Substitutions in a nanobody against the PRC barrel of RimM

The starting design was a 118-residue nanobody modelled against the strands and neighbouring loops of the PRC barrel domain of ribosome maturation factor RimM, from Listeria monocytogenes serotype 4b. All structures and binding outcomes described here were computed, and none came from an experiment.

Target sequence: ENEFYFHEIIGCIVVTTDGEELGEITEILTPGANDVWVVKGSDKKEKLIPYIADVVKEININDKKITIEVMEGL

Starting nanobody: QVQLVEYGGGSVQAGGYLRLSCVASGSLSSLLLVGWYRQAPGKERELVASIFIDGSTGYADSVKGRFTISRDNAKNTVYLQMNSLKPEDTAVYYCAAVDRYNILKQYWGQGTQVTVSS

Folding the sequences together gives this model.
Amino acid sequence: ENEFYFHEIIGCIVVTTDGEELGEITEILTPGANDVWVVKGSDKKEKLIPYIADVVKEININDKKITIEVMEGL
Amino acid sequence: QVQLVEYGGGSVQAGGYLRLSCVASGSLSSLLLVGWYRQAPGKERELVASIFIDGSTGYADSVKGRFTISRDNAKNTVYLQMNSLKPEDTAVYYCAAVDRYNILKQYWGQGTQVTVSS
Repeated sequence: ENEFYFHEIIGCIVVTTDGEELGEITEILTPGANDVWVVKGSDKKEKLIPYIADVVKEININDKKITIEVMEGL
Repeated sequence: QVQLVEYGGGSVQAGGYLRLSCVASGSLSSLLLVGWYRQAPGKERELVASIFIDGSTGYADSVKGRFTISRDNAKNTVYLQMNSLKPEDTAVYYCAAVDRYNILKQYWGQGTQVTVSS
């Protein structure tokens, strides 16, 4: 999945499928087969979110919202 | 859970090289990805390199062509080879990892200091 430009992803708010808001994407580590998104929450702590299908469930660029599933499908 | 310990920091002249090691307390197969962060005084932390469980790698633009991330699964160790070091690479380098089965479980090492003198 590489249909989106860097600037379209930066600034999106990441939420879990449970509705928990994790924060805003501030950095994307590329290149490679899988990007890593750096998400910064309101507490200023950073989380690494891998851009893979098992994790990223929906990308809504118009709403600047990305939905992820916390547990890999096991 | 998983403990991470960094080794290999130190002082070096500009143009030199260092190799950092991140030794995990368990199998690297339990980690979806391992990354190297750095934080210089007065600056925000920067993710400089990552390696995924499938072996694919990623780098920040600031280190591309100079740094190489790799791993040795038999030793449960991830390496960061840092070549052509510059004074702006001076920072504390942290190893971080994301749990394969719960991506909000993320593990951090204590950090190792890298100092590059001009």

Residues are numbered sequentially along each chain, without an antibody numbering scheme. The binder's Leu32 and Leu33, in CDR1, rested on target Pro50, as did Phe52 in CDR2. CDR3 reached target Leu22, Lys47, Leu48, Val55, Val70 and Leu74. The framework also took part: Tyr37 met target Leu48, Leu47 lay across target Leu29, Val36, Val38 and Leu48, Lys64 touched target Pro31, and Glu44 formed a salt bridge with target Lys40. Each mutant was made from, and compared with, the best design so far, called the baseline.

1. The first mutant changed Leu32 to His in CDR1 and Tyr101 to Lys in CDR3. The leucine had rested on target Pro50 and the tyrosine on target Leu74. The prediction was of a probably neutral change, and the starting design remained the baseline. His32 only grazed target Pro50, Ile52, Val55 and Glu72, while Lys101 made a main-chain hydrogen bond with target Glu72, which may have offset the lost packing.

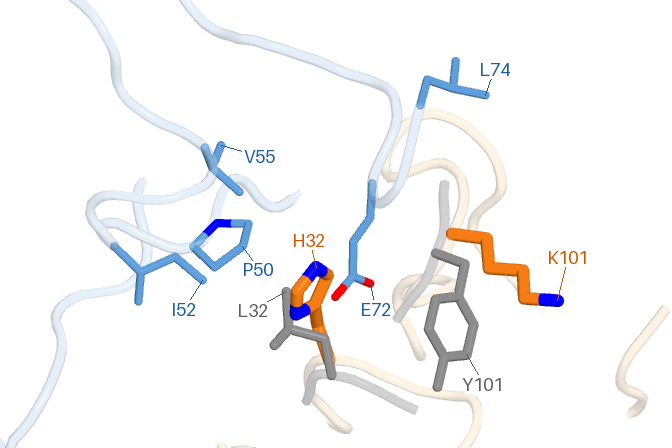
Leu32 to His and Tyr101 to Lys, with old side chains in gray, new ones in orange, and target Pro50, Ile52, Val55, Glu72 and Leu74 in blue. The close-ups each come from a single predicted structure, whose polar contacts are dashed; the text goes by what most predictions agree on, which may be fewer bonds.

2. Gly58 to Pro in CDR2 was combined with Tyr101 to Phe and Ile103 to Val in CDR3. Gly58 had brushed target Leu29 and Pro31, Tyr101 had met target Leu74, and Ile103 had lain against target Val55 and Val70. These substitutions were expected to weaken the complex and were dropped. No reliable binding geometry emerged, so contacts could not explain the loss.

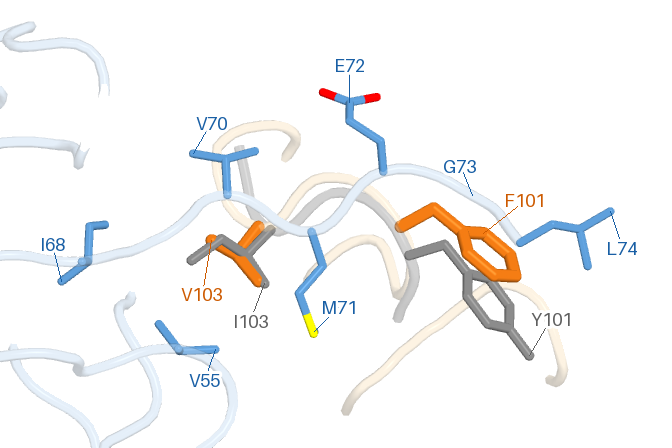
Ile103 to Val and Tyr101 to Phe, with target Val55, Val70 and Leu74.

3. Val98 to Ala shortened a CDR3 side chain that had pressed on target Leu48. The mutant was predicted to engage the target more strongly than the baseline did, and replaced it. Ala98 made only slight contact with target Leu48, and Ile103 left target Val70. The framework, however, gained contacts: Tyr37 with target Val38, Trp108 with target Glu46, and a backbone hydrogen bond between Leu47 and target Glu27. The smaller residue probably let this face of the nanobody settle closer.

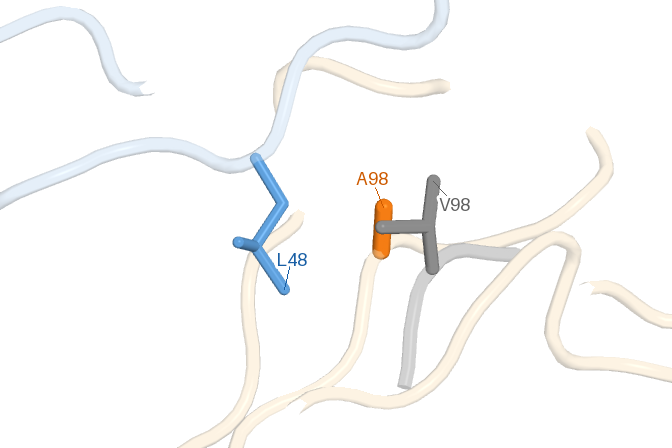
Val98 to Ala beside target Leu48.

4. Ala98 to Val was paired with Ile103 to Val. The alanine had lightly touched target Leu48, and the isoleucine had met target Val55. Computed binding worsened, and the baseline stood. Val98 again pressed on target Leu48 and Val103 still reached target Val55, but Tyr37 lost target Val38 and framework Arg45 lost a salt bridge with target Glu46. Undoing the previous gain could account for this, so the effect of Val103 remained uncertain.

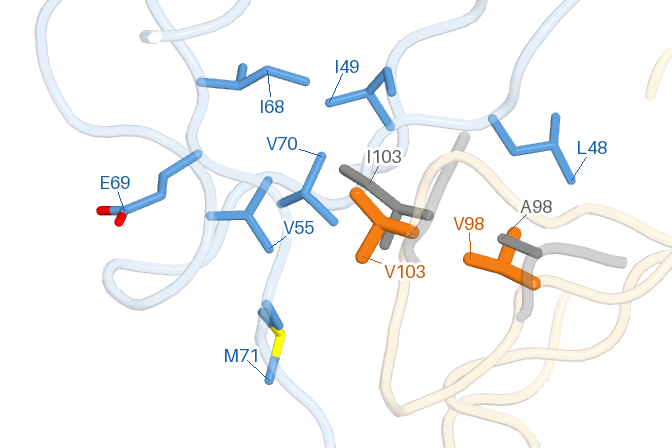
Ala98 to Val and Ile103 to Val, with target Leu48, Val55 and Val70.

5. Leu104 to Tyr altered a CDR3 residue nestled against target Leu22 and Val70. Predicted binding trailed that of the baseline by a wide margin, and leucine was retained. The mutant could not be placed on the target with confidence. A long, rigid ring ending in a hydroxyl may have been a poor match for this aliphatic patch.

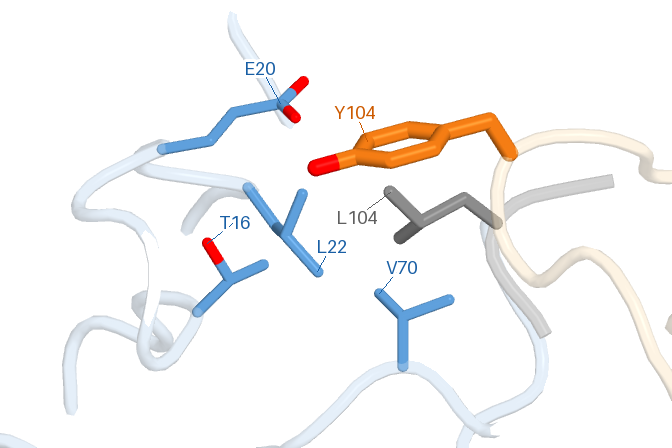
Leu104 to Tyr, laid onto the earlier design's pose, with target Thr16, Glu20, Leu22 and Val70.

6. Phe52 to Ile removed a CDR2 ring that had covered target Asn34, Val36 and Pro50. The mutant was modelled as probably a worse binder and was set aside. Ile52 kept target Asn34 and Val36 but lost Pro50. Elsewhere, Asp54 gained a hydrogen bond to target Asn34 and Ile103 reached target Ile49 and Pro50, while Tyr37 left target Val38 and the binder's Arg45 salt bridge broke. Isoleucine, which branches next to the backbone, may have shifted how the binder sat.

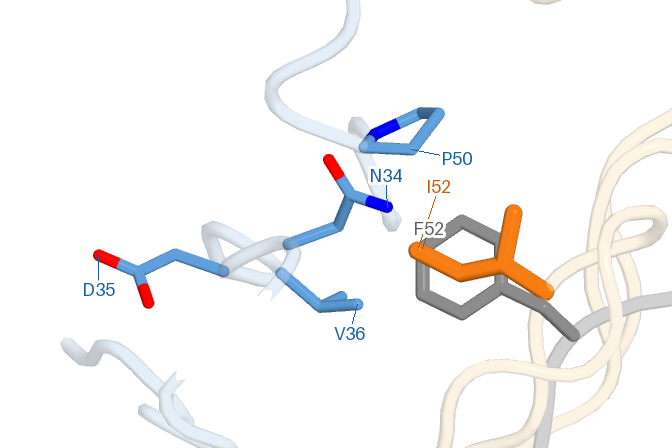
Phe52 to Ile, with target Asn34, Asp35, Val36 and Pro50.

7. Phe52 to Ile was next accompanied by Tyr59 to Lys, also in CDR2. Phe52 had covered the same target patch, and Tyr59 had skimmed target Leu29. The pair was expected to weaken the complex and was not kept. Lys59 stayed peripheral, and Ile52 this time held target Pro50, so losing that contact could not explain both isoleucine results. Both mutants lacked the contacts of Tyr37 with target Val38 and Arg45 with target Glu46, again suggesting altered seating.

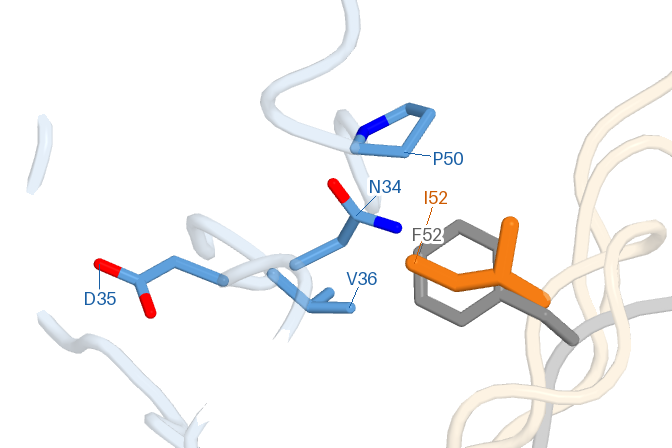
Phe52 to Ile in the double mutant, with target Asn34, Asp35, Val36 and Pro50.

8. Leu33 to Ile in CDR1 came with Ser56 to Pro in CDR2. Leu33 had contacted target Val36, Leu48 and Pro50, whereas Ser56 had scarcely reached target Ala33 and Asn34. In the model this mutant engaged the target more strongly, and it became the baseline. Ile33 kept the same partners, and Pro56 lay against target Pro31. Phe52 also reached that proline and Ile103 gained target Ile49 and Pro50, though Tyr37 lost target Val38. Proline may have added nonpolar contact and stiffened CDR2, but neither substitution was tested alone.

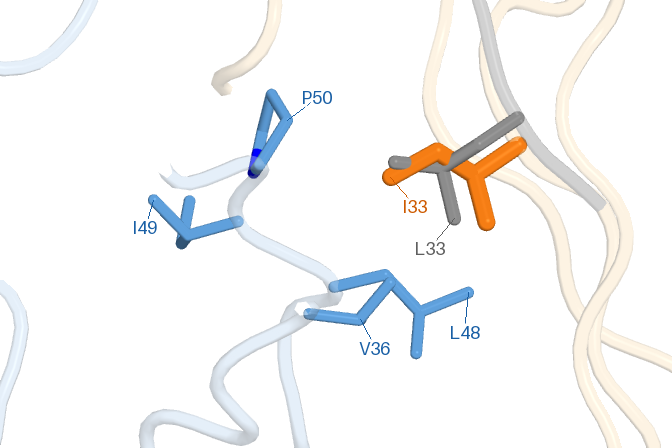
Leu33 to Ile, with target Val36, Leu48, Ile49 and Pro50.

9. Phe52 to Leu, Tyr101 to Lys and Ile103 to Leu were made together. Phe52 had touched target Pro31, Asn34, Val36 and Pro50, Tyr101 had made main-chain hydrogen bonds with target Glu72 and Gly73, and Ile103 had rested on target Ile49 and Pro50. Predicted binding improved, and all three were carried forward. Leu52 kept target Asn34 and Pro50, and Lys101 kept the bond to target Glu72. Leu103 settled against target Val55 and Val70, hydrogen bonding to the latter backbone to backbone, while binder Arg100 gained a salt bridge with target Glu72. Better seating of CDR3 was a plausible cause, though the credit could not be divided.

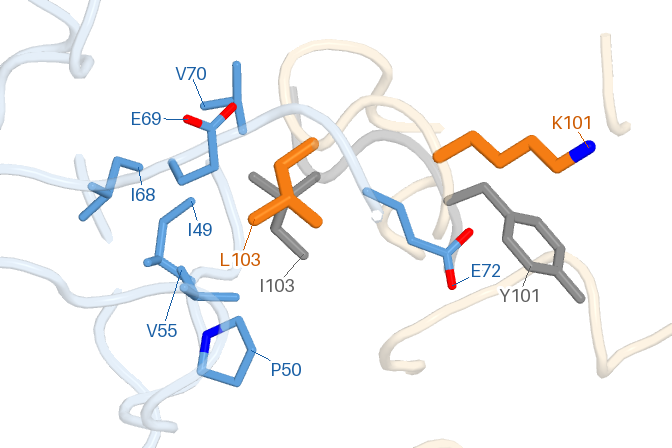
Ile103 to Leu and Tyr101 to Lys, with target Ile49, Pro50, Val55, Val70 and Glu72.

10. Leu32 to His was joined by Leu52 to Met. Both leucines had touched target Pro50, and Leu52 had also met target Asn34. Computed binding surpassed that of the baseline, and the mutant took its place. His32 lay on target Pro50, and Met52 spanned target Asn34, Val36 and Pro50. Pro56 regained target Pro31, and Leu103 added target Pro50. Flexible, unbranched methionine may have followed this surface more closely, although histidine could also have contributed.

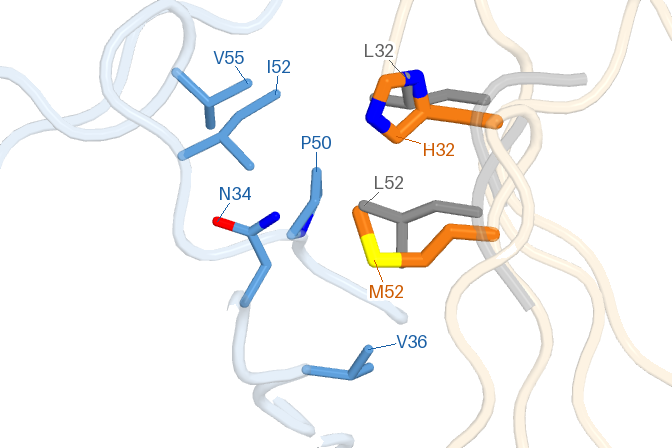
Leu52 to Met and Leu32 to His, with target Asn34, Val36 and Pro50.

11. Met52 to Trp, Lys101 to His and Asn102 to Tyr put rings into CDR2 and CDR3. Met52 had spanned target Asn34, Val36 and Pro50, Lys101 had bonded to the backbone of target Glu72, and Asn102 had touched target Met71. The prediction was of a much worse binder, and the baseline was unchanged. No dependable pose was found. Tryptophan may have been too bulky, but either CDR3 substitution could have been responsible.

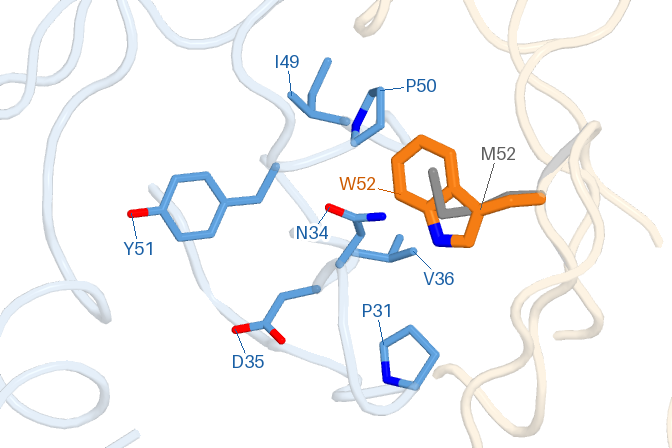
Met52 to Trp, laid onto the earlier design's pose, with target Pro31, Asn34, Val36 and Pro50.

12. This mutant carried Gly58 to Ser, Ala98 to Val and Lys101 to Tyr. Gly58 had brushed target Leu29 and Pro31, Ala98 had by now settled on target Leu48, and Lys101 had bonded to target Glu72. The set was expected to weaken the complex greatly and was discarded. Its placement was too uncertain to show contacts. Valine had already compared poorly with alanine at position 98, and serine may have added crowding at 58.

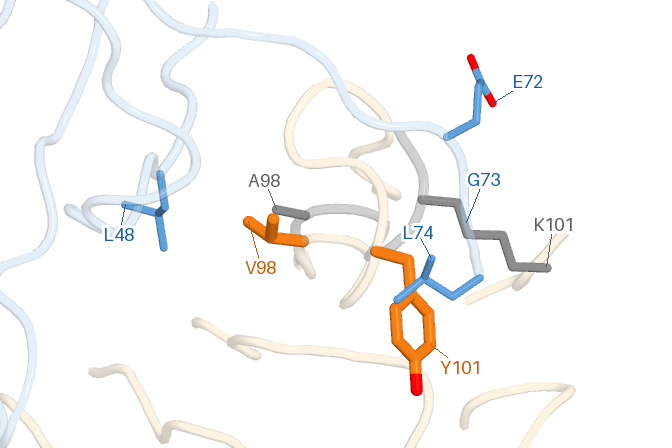
Lys101 to Tyr and Ala98 to Val, with target Leu48, Glu72, Gly73 and Leu74.

13. Ser50 to His in CDR2 accompanied Ala97 to Pro and Leu103 to Phe in CDR3. Ser50 had grazed target Leu29 and Val36, and Ala97 target Leu48, while Leu103 had fitted among target Ile49, Pro50, Val55 and Val70. The mutant was predicted to engage the target far less strongly than the baseline and was rejected. With no trustworthy pose, the cause stayed open. Either aromatic ring might have crowded the interface, or proline might have distorted the base of CDR3.

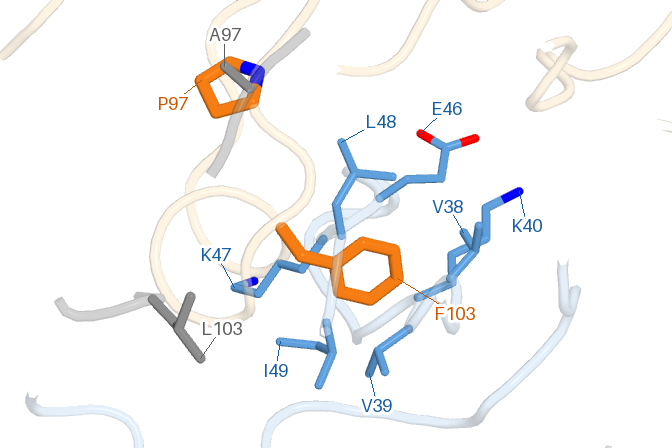
Leu103 to Phe and Ala97 to Pro, laid onto the earlier design's pose, with target Val38, Lys47, Leu48 and Ile49.

14. Leu104 to Asp replaced the side chain lying against target Leu22 and Val70. Modelled binding worsened sharply, and leucine stayed. Asp104 formed a salt bridge and a backbone hydrogen bond with target Lys47, but sat near the like charge of target Glu20. The new polar contacts apparently could not repay that repulsion and the lost hydrophobic packing.

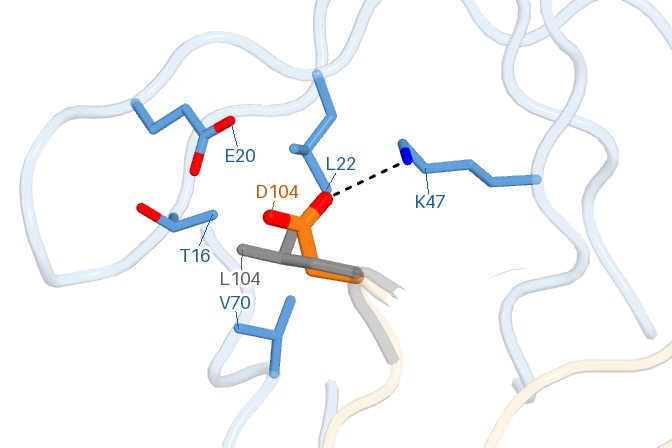
Leu104 to Asp, with target Glu20, Leu22, Lys47 and Val70.

15. Gln106 to Trp changed a CDR3 residue that had lain along target Lys47 and hydrogen bonded to the backbone of target Leu48. Predicted binding fell far behind that of the baseline, which was kept. The mutant had no well-defined position on the target. The large indole probably could not reproduce the hydrogen bond made by glutamine's slender side chain.

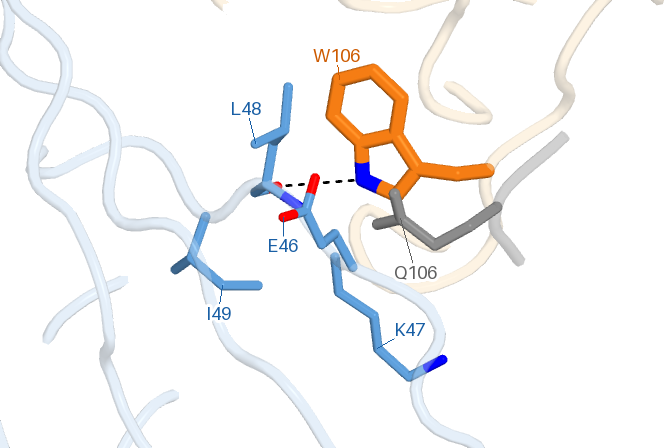
Gln106 to Trp, with target Glu46, Lys47, Leu48 and Ile49.

16. Gly58 to Asp was paired with Arg100 to Leu in CDR3. Both old residues had made only light contact, the glycine with target Leu29 and Pro31 and the arginine with target Glu72. The mutant was computed to be a much worse binder and was not adopted. No reliable complex was available to explain why. Every mutant replacing Gly58 had lost ground, hinting at a need for glycine's small size or flexibility, but each had carried other substitutions.

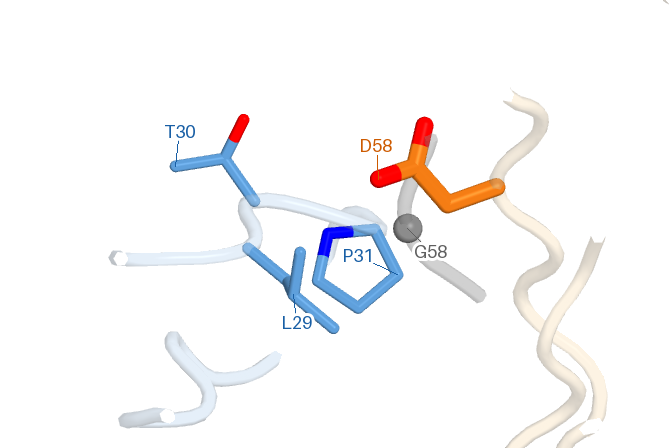
Gly58 to Asp, with target Leu29, Thr30 and Pro31.

17. Leu103 to Ser and Leu104 to Ser altered neighbours that together had covered target Leu22, Ile49, Pro50, Val55 and Val70. The pair was expected to weaken the complex severely, and both leucines were retained. The model gave no convincing bound arrangement. Small polar serines presumably could not fill the hydrophobic surface that the leucines had buried.

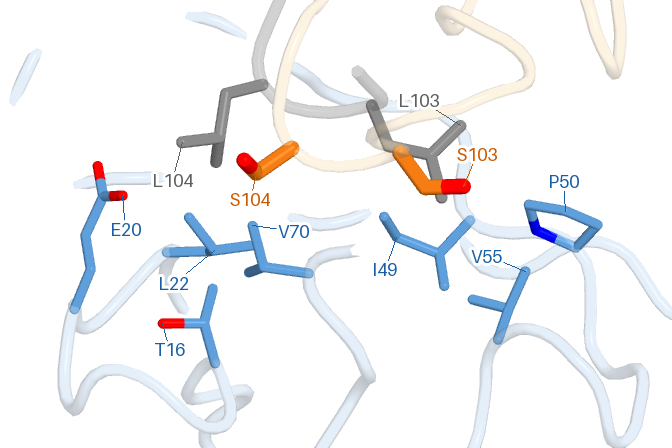
Leu103 to Ser and Leu104 to Ser, with target Leu22, Ile49, Pro50, Val55 and Val70.

18. His32 to Met was combined with Gln106 to Glu. His32 had rested on target Pro50, and Gln106 had engaged target Lys47 and the backbone of target Leu48. The mutant was predicted to bind far less strongly than the baseline and was dropped. Met32 only skimmed target Pro50, and Glu106 hardly reached target Glu46 and Lys47. Ile33 and Leu103 also lost target Pro50, and Met52 lost target Asn34. Glutamate lacks glutamine's amide donor, a likely reason the hydrogen bond vanished, although Met32 may have shared in the loss.

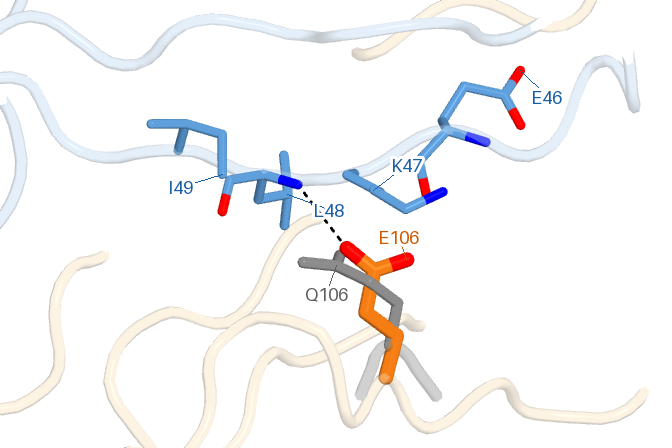
Gln106 to Glu, with target Glu46, Lys47, Leu48 and Ile49.

The best design overall was mutant 10, which had a confidently modelled interface and was predicted to bind far better than the start. It carried Leu32 to His, Leu33 to Ile, Phe52 to Met, Ser56 to Pro, Val98 to Ala, Tyr101 to Lys and Ile103 to Leu.

Final nanobody: QVQLVEYGGGSVQAGGYLRLSCVASGSLSSLHIVGWYRQAPGKERELVASIMIDGPTGYADSVKGRFTISRDNAKNTVYLQMNSLKPEDTAVYYCAAADRKNLLKQYWGQGTQVTVSS

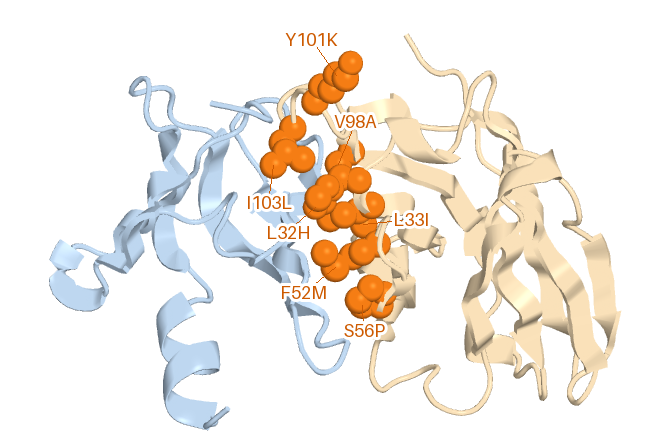
The whole final complex, with the target in pale blue, the binder in pale orange, and side chains that differ from the start as orange spheres.

The predictions favored a binder that covered the target's nonpolar surface with side chains of moderate size. In CDR3, this meant leucines at 103 and 104 around target Val70, and a small alanine at 98 facing target Leu48, the only gain traced to a single substitution. Around target Pro31, Val36 and Pro50, they favored the binder's His32, Ile33, flexible Met52 and Pro56, each adopted alongside other changes, with framework Tyr37 and Leu47 extending the packing. The favored hydrogen bonds ran to the target's backbone, from the neutral amide of Gln106 and the main chain at 101 and 103.

The predictions disfavored tyrosine or aspartate at binder position 104, serines in place of both CDR3 leucines, isoleucine at 52, valine at 98 and tryptophan at 106. On the weaker evidence of combined substitutions, they also argued against glutamate at 106, tryptophan at 52, phenylalanine at 103 and replacing Gly58.